A nanobody against an Hpt domain-containing protein from Sphingopyxis

The target was an Hpt domain-containing protein from the bacterium Sphingopyxis, and the sequence used may represent a single domain of it.

Target sequence: MSRDLRVAFIESARELADLMRRARCDANWLVAAERLKSLSATFGIIPLIQLAEEAMSGVPGDPVVLREINALVESID

The binder was a nanobody (VHH), with this starting sequence: DVQLQASGGGSVQAGGSLRLSCVASQNLLKILSPGWYRQVPGSQRERVALIVNGQIDYAGSVEGRFTISRDNAKNSIYLQMNNLKPEDSAVYYCRAIYYGPYWGQGTQVTVSS

Predicted starting complex, target first:
């Protein structure tokens, strides 16, 4: 992945994780998690696809999966 | 590839203790989210204990009874399970988040009343 594509991915992933953090209802959590899954699939980031899927199937607003997502996104930078 | 092997399961009476071990083939304990999950047949795998950036999270049902730890020199994570209850009976799996397969074979824990 080129440096420019990596920067764009990281910025987009951070925005989606922030939308999940700020979600005020289950539907907003699920939409943001689904978008994170799609973004991750586009860039081939398999562990982030898995975490997004866990967020979609688990308890909306789960702070543990959100902490895992943030840690993974920052490890890519 | 990362390979994870869990061990230490067995049968114990309620109130007893067990210690699970999980050995990683690489130094994955410096990567992401080493932890333990458990599964009863017919149910989804549930989170038991995780370490995320040095922060430990426990499921409410096990907090105060279970302790997760790691030994980086042995590439291992452990789950000390005290005051076991019949509802703790499950197959226990270790996990890490990184590239490749990150689920090990489970180890059965059976707690009799």
């Amino acid at each position: 992945m080129s440096r420019d594509l990596r920067v764009a991915f990281i910025e987009s992933a951070r925005e989606l994780a922030d939308l999940m953090r700020r979600a005020r209802c289950d539907a907003n959590w699920l939409v943001a998690a689904e978008r994170l899954k799609s973004l991750s699939a586009t860039f081939g980031i398999i562990p982030l696809i898995q975490l997004a899927e866990e967020a979609m199937s688990g308890v909306p607003g789960d702070p543990v999966v959100l902490r895992e997502i943030n840690a993974l996104v920052e490890s890519i930078d | 590839d990362v390979q994870l092997q869990a061990s230490g399961g067995g049968s114990v009476q309620a109130g007893g203790s067990l210690r699970l071990s999980c050995v990683a083939s690489q130094n994955l304990l410096k990567i992401l989210s080493p932890g333990w999950y458990r599964q009863v047949p017919g149910s989804q795998r549930e989170r038991v204990a995780l370490i995320v950036n040095g922060q430990i999270d426990y499921a409410g049902s096990v907090e105060g009874r279970f302790t997760i730890s790691r030994d980086n020199a042995k590439n291992s994570i452990y789950l000390q399970m005290n005051n076991l209850k019949p509802e703790d009976s499950a197959v226990y799996y270790c996990r890490a988040i990184y590239y490749g397969p990150y689920w090990g074979q489970g180890t059965q824990v059976t707690v009799s009343s």

Residues are numbered sequentially along each chain, not by an antibody convention. The site on the target was almost entirely helical. It combined the nonpolar residues I46, P47, L51, V64, V65, A71 and L72 with the polar Q50, S57 and S75, the acidic E54, D62, E68 and E74, and the basic R67. Only D62 lay in a loop. Nothing was measured in the laboratory; all structures and effects on binding were computed.

In the starting design, L32 of the binder's CDR1 rested against target A71 and L72, and its neighbour S33 hydrogen-bonded to target E68. Framework residue R47 formed a salt bridge with target D62 and touched V64. In CDR2, V52 lay against target R67 and E68, Q55 hydrogen-bonded to R67, and D57 paired with the same arginine while touching target V64. In CDR3, R95 formed salt bridges with target E54 and E68, I97 met target L51, and Y102 met target Q50. Each variant was made from the best design so far and compared with it.

The first variant was N53R/Y99N/G100A. In CDR2, N53 only grazed target A71, while in CDR3, Y99 grazed target P47 and G100 had no lasting contact. Predicted affinity increased, and all three substitutions were carried forward. R53 lay along target A71 and E74, with a hydrogen bond to the backbone of A71 and a salt bridge to E74. N99 and A100 merely brushed P47, although binder P101 now settled against target I46 and P47. The reach and charge of arginine offered the likeliest explanation, but its contribution was not separated from the CDR3 changes.

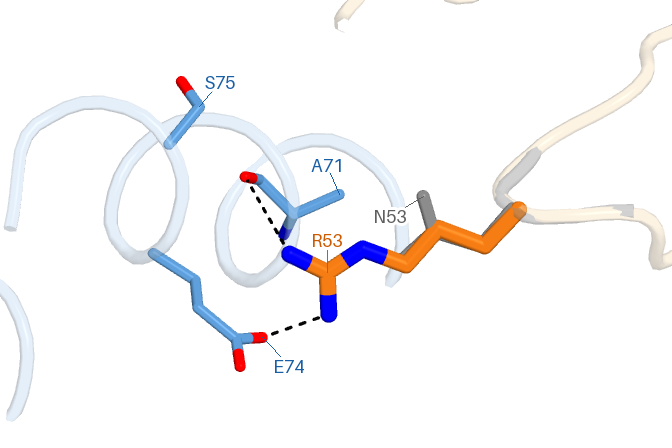
N53R beside target A71, E74 and S75, with the old side chain in gray, the new one in orange and target residues in blue. Throughout, dashed lines are the polar contacts of just the one model drawn; the text goes by what most predictions agree on, which may be fewer bonds.

The variant L50M/V52E/R53W altered CDR2, where L50 touched target E68, V52 touched R67 and E68, and R53 engaged A71 and E74. It was a far poorer predicted binder and was set aside. No reliable arrangement of the complex emerged, so the new contacts were unknown. Tryptophan could not preserve the salt bridge to E74, and a glutamate at position 52 may have been repelled by target E68.

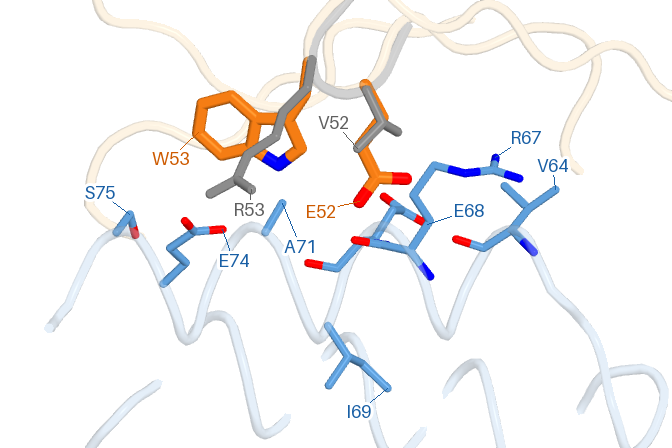
R53W and V52E laid onto the earlier design's pose, near target R67, E68, A71 and E74.

Y98L replaced a CDR3 tyrosine that had only glancing contact with target P47. Predicted affinity was essentially unchanged, and the tyrosine stayed. Leucine was just as peripheral, although binder I97 gained contact with P47. The aromatic ring apparently contributed little at this edge of the interface.

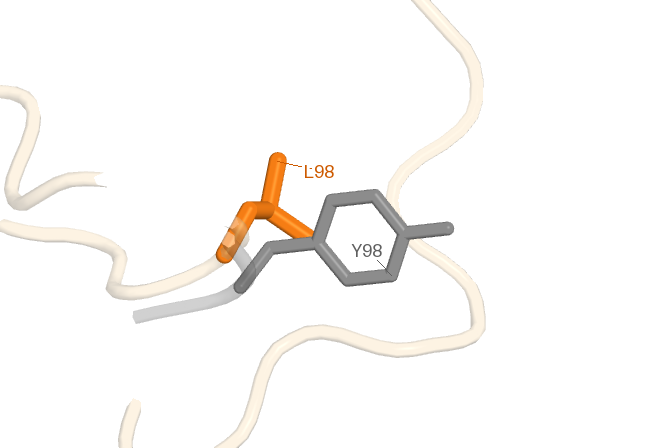
Y98L, with no target residue near enough to be drawn.

In R53I/Q55M/D57E, the residues replaced were the CDR2 arginine paired with target E74, the glutamine lying against target R67, and the aspartate that met V64 and R67. The combination was predicted to destabilize the complex greatly and was not kept. The binder could not be placed with confidence. Isoleucine removed the charge facing E74, and glutamate, though still acidic, may have been too long to reproduce the aspartate's pairing with R67. No single substitution could be blamed.

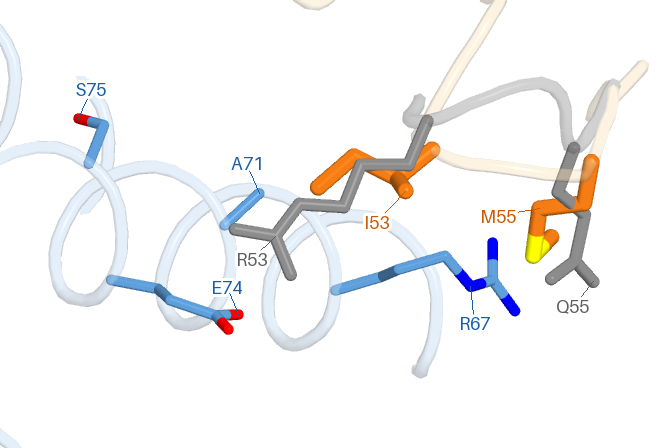
R53I and Q55M laid onto the earlier design's pose, with target R67, A71, E74 and S75.

R53Q/D57Y/N99V again changed the binder's partners for target E74 and R67, along with a CDR3 asparagine that skimmed P47. Predicted affinity decreased sharply, and the variant was dropped. There was no dependable structure to inspect, but both CDR2 replacements were neutral, which made the loss of charge pairing a plausible cause.

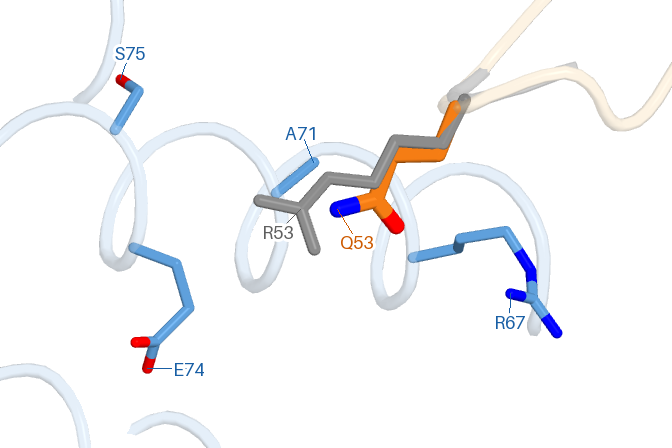
R53Q with target R67, A71, E74 and S75.

V52I enlarged the CDR2 valine that rested on target R67 and E68. The substitution was predicted neither to strengthen nor to weaken binding appreciably, and valine was retained. Isoleucine touched the same residues, suggesting that there was room for an extra methylene group but little to gain from it.

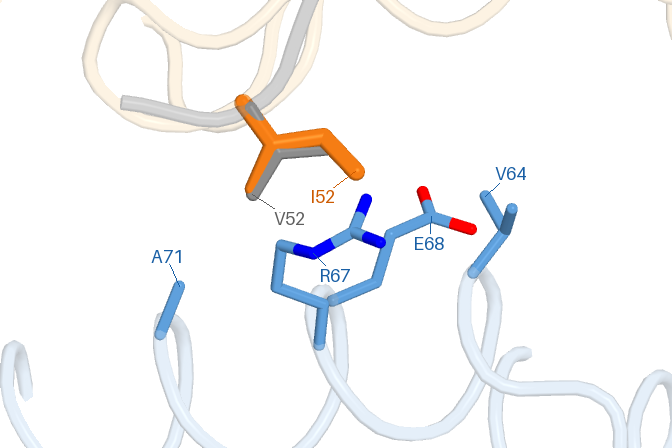
V52I with target V64, R67, E68 and A71.

The next variant was I31R/R95Y/P101I. I31 in CDR1 had no persistent target contact, whereas in CDR3, R95 bridged target E54 and E68, and P101 lay against I46, P47 and Q50. These substitutions were predicted to weaken binding severely and were discarded. With no trustworthy pose, the explanation rested on chemistry: tyrosine could not supply the positive charge that had sat between the glutamates. The other substitutions may also have contributed.

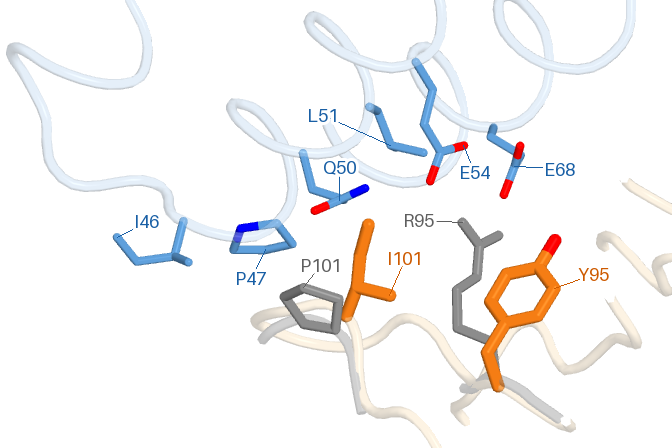
P101I and R95Y laid onto the earlier design's pose, near target P47, Q50, L51, E54 and E68.

L50Y/D57F/P101A changed the binder's leucine beside target E68, its aspartate beside V64 and R67, and its proline beside I46, P47 and Q50. The result was a much poorer predicted binder, which was not pursued. Its position on the target was uncertain. The aromatic rings may have crowded the CDR2 interface, and phenylalanine offered R67 no countercharge.

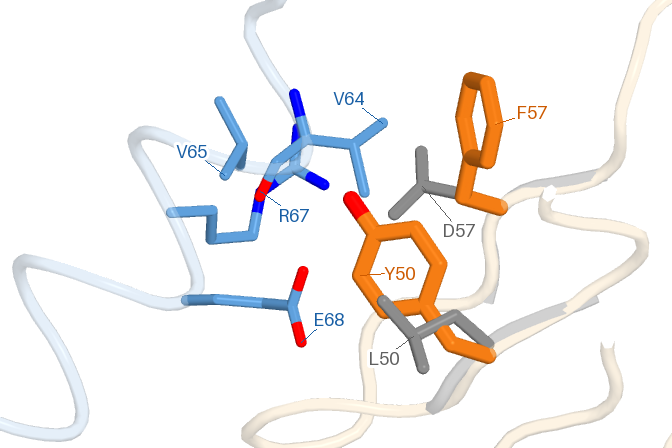
L50Y and D57F laid onto the earlier design's pose, with target V64, V65, R67 and E68.

D57N changed only the CDR2 aspartate that touched target V64 and formed a salt bridge with R67. Predicted affinity decreased steeply, so aspartate remained. No convincing complex was obtained. Because asparagine is nearly the same size and shape but neutral, this comparison pointed to the negative charge as the important property. It also suggested that losing D57 could have sufficed to undermine the variants with tyrosine or phenylalanine there.

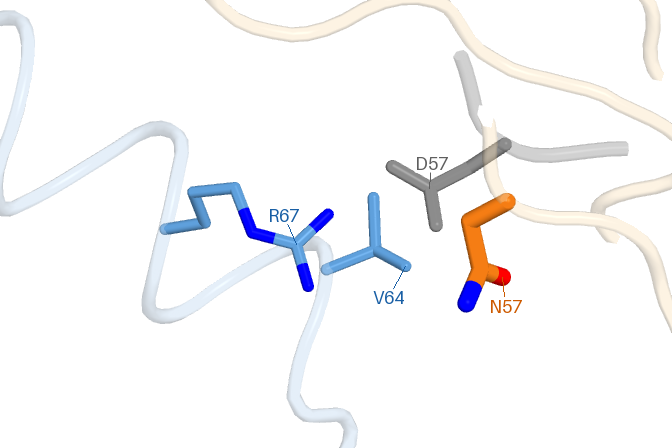
D57N with target V64 and R67.

L32V shortened a CDR1 leucine that had touched target A71 and L72 at the start but had no stable contact in the best design so far. The substitution was predicted to stabilize the complex and was adopted. Valine nestled against target L72. Its compact, beta-branched side chain may have been easier to seat on this nonpolar patch.

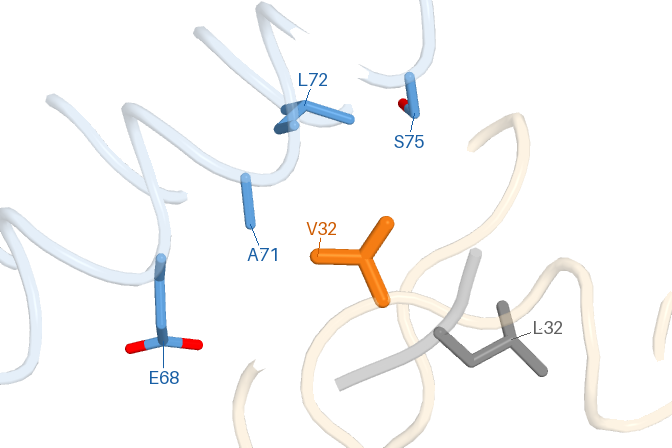
L32V with target E68, A71, L72 and S75.

I31A trimmed the adjacent CDR1 residue, which made no sustained contact with the target. This variant was a better predicted binder and became the best design so far. Alanine did not engage the target either, so the contacts did not explain the gain.

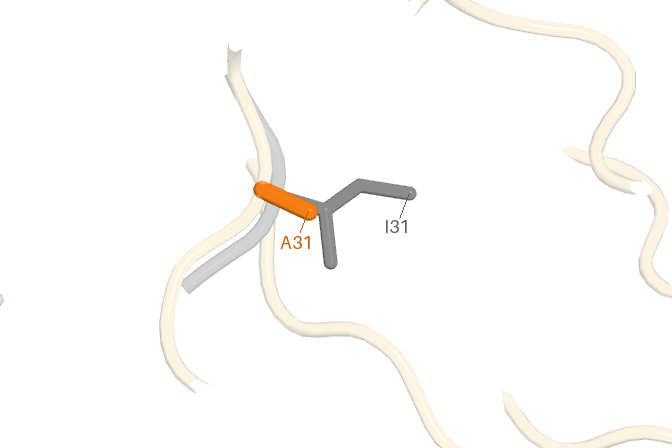
I31A, with no target residue close enough to appear.

R53N/R95F/N99M replaced the CDR2 arginine at target A71 and E74, the CDR3 arginine between E54 and E68, and an asparagine that brushed I46 and P47. A large decrease in predicted affinity followed, and none of the substitutions was kept. The binding geometry could not be established. Removing both positive charges from a surface facing glutamates was the probable cause, though their separate effects were unresolved.

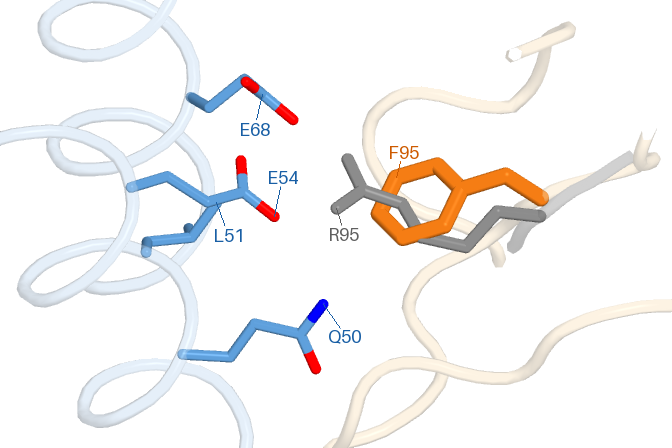
R95F laid onto the earlier design's pose, with target Q50, L51, E54 and E68.

Y98L/P101I combined two CDR3 substitutions seen earlier. Y98 grazed target P47, and P101 now rested on P47 and Q50. The pair was predicted to strengthen binding and was carried forward. L98 remained marginal, but I101 lay against target Q50 and L51 and formed a hydrogen bond to Q50 through its backbone. Elsewhere, binder L50 lost contact with target E68, and binder I97 with target P47. Proline lacks a backbone NH and restricts loop shape, so replacing it may have permitted the new bond. Since Y98L alone had been neutral in an earlier design, P101I was the likelier source of the gain, and probably not the cause of the loss in I31R/R95Y/P101I.

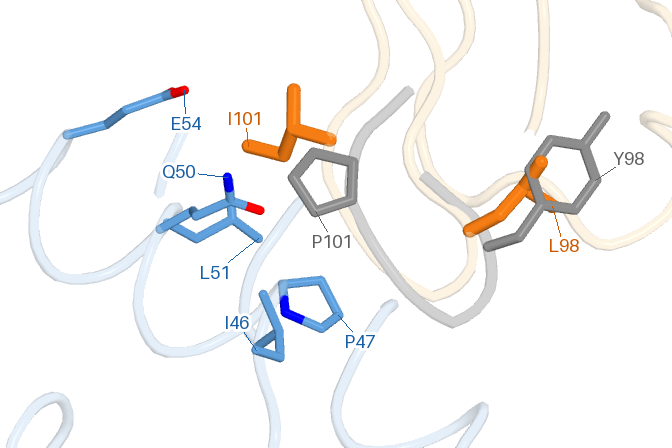
P101I and Y98L with target I46, P47, Q50, L51 and E54.

V32I lengthened the CDR1 valine, which by then touched both target A71 and L72. Predicted affinity stayed about level, and valine was kept. Isoleucine made the same contacts, consistent with a patch that accepted either beta-branched residue.

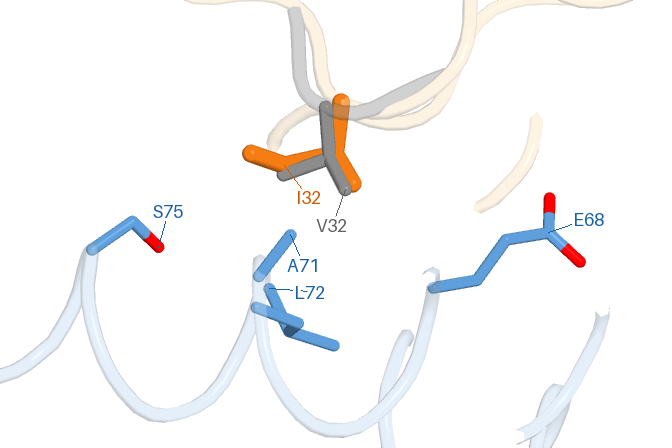
V32I with target E68, A71, L72 and S75.

V52I/Q55E/I97V spanned CDR2 and CDR3. V52 lay against target R67 and E68, Q55 touched and hydrogen-bonded to R67, and I97 met target L51. Together the substitutions were predicted to stabilize the complex, and all were retained. I52 kept the valine's contacts, E55 only skimmed R67, and V97 made slight contact with target P47 and E68, while binder L50 regained its contact with E68. These mixed changes did not clearly account for the improvement. Longer-range attraction between E55 and target R67 was one possibility, and V52I alone had earlier made little difference.

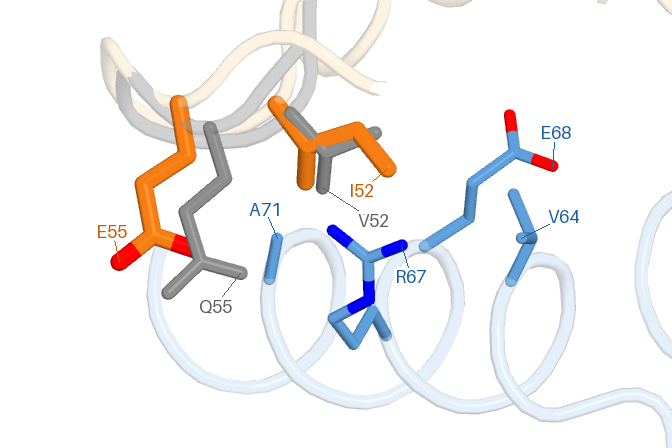
V52I and Q55E with target V64, R67, E68 and A71.

L29E/G54T/I56P changed one CDR1 and two CDR2 residues, none in regular contact with the target. The variant was a comparable predicted binder and was not adopted. The new residues also stayed clear of the target, which probably explained why such different chemistry was tolerated.

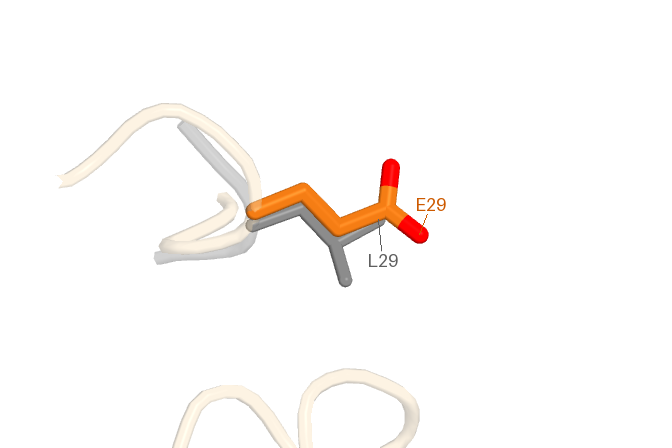
L29E, with no target residue within drawing distance.

R95A truncated the CDR3 arginine that formed salt bridges with target E54 and E68. It was predicted to weaken binding drastically, and arginine was retained. The variant had no well-defined bound position. This single substitution isolated the importance of R95, most plausibly as a countercharge to the glutamates, and agreed with the losses in the variants that carried tyrosine or phenylalanine there.

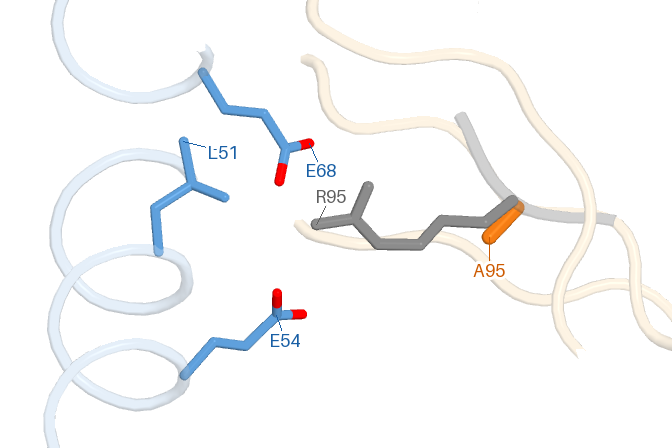
R95A laid onto the earlier design's pose, with target L51, E54 and E68.

The best design overall carried I31A/L32V/V52I/N53R/Q55E/I97V/Y98L/Y99N/G100A/P101I. It was a far better predicted binder than the starting nanobody, and its interface was modelled with confidence.

Final sequence: DVQLQASGGGSVQAGGSLRLSCVASQNLLKAVSPGWYRQVPGSQRERVALIIRGEIDYAGSVEGRFTISRDNAKNSIYLQMNNLKPEDSAVYYCRAVLNAIYWGQGTQVTVSS

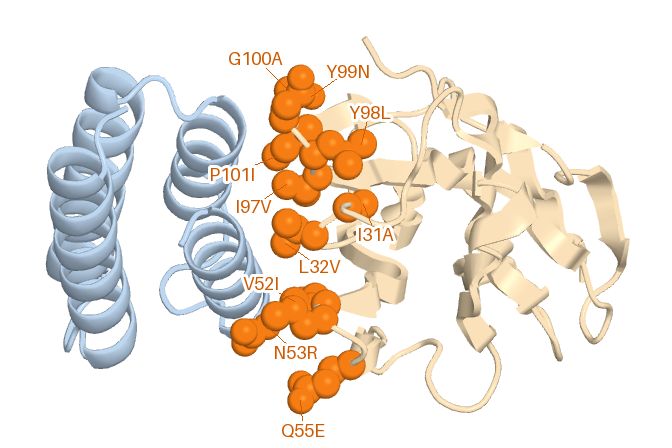
The whole final complex, with the target in pale blue, the binder in pale orange and side chains that differ from the start as orange spheres.

Against this target, the predictions favored a binder that matched the site's charges. The clearest requirements were an arginine at binder position 95, facing target E54 and E68, and an aspartate at position 57, facing target R67, since replacing either alone greatly reduced predicted affinity. An arginine at position 53, reaching target E74, also appeared favorable, although it was only ever changed alongside other residues. Binder R47 paired with target D62 and binder S33 hydrogen-bonded to target E68, but neither was varied.

Around these polar anchors, the predictions favored aliphatic side chains of modest size: valine or isoleucine at binder position 32 against target A71 and L72, and either residue at position 52 against target R67 and E68. Leucine at position 50 lay beside target E68, and isoleucine at position 101 appeared to suit target Q50 and L51. Alanine was preferred to isoleucine at position 31 without an evident contact, while positions 29, 54, 56 and 98 tolerated the substitutions tried. The changes to avoid were those that removed the charge of binder D57 or R95 and, less certainly, those that replaced R53, put an acid at position 52 next to target E68, or introduced aromatic rings into the contact face of CDR2.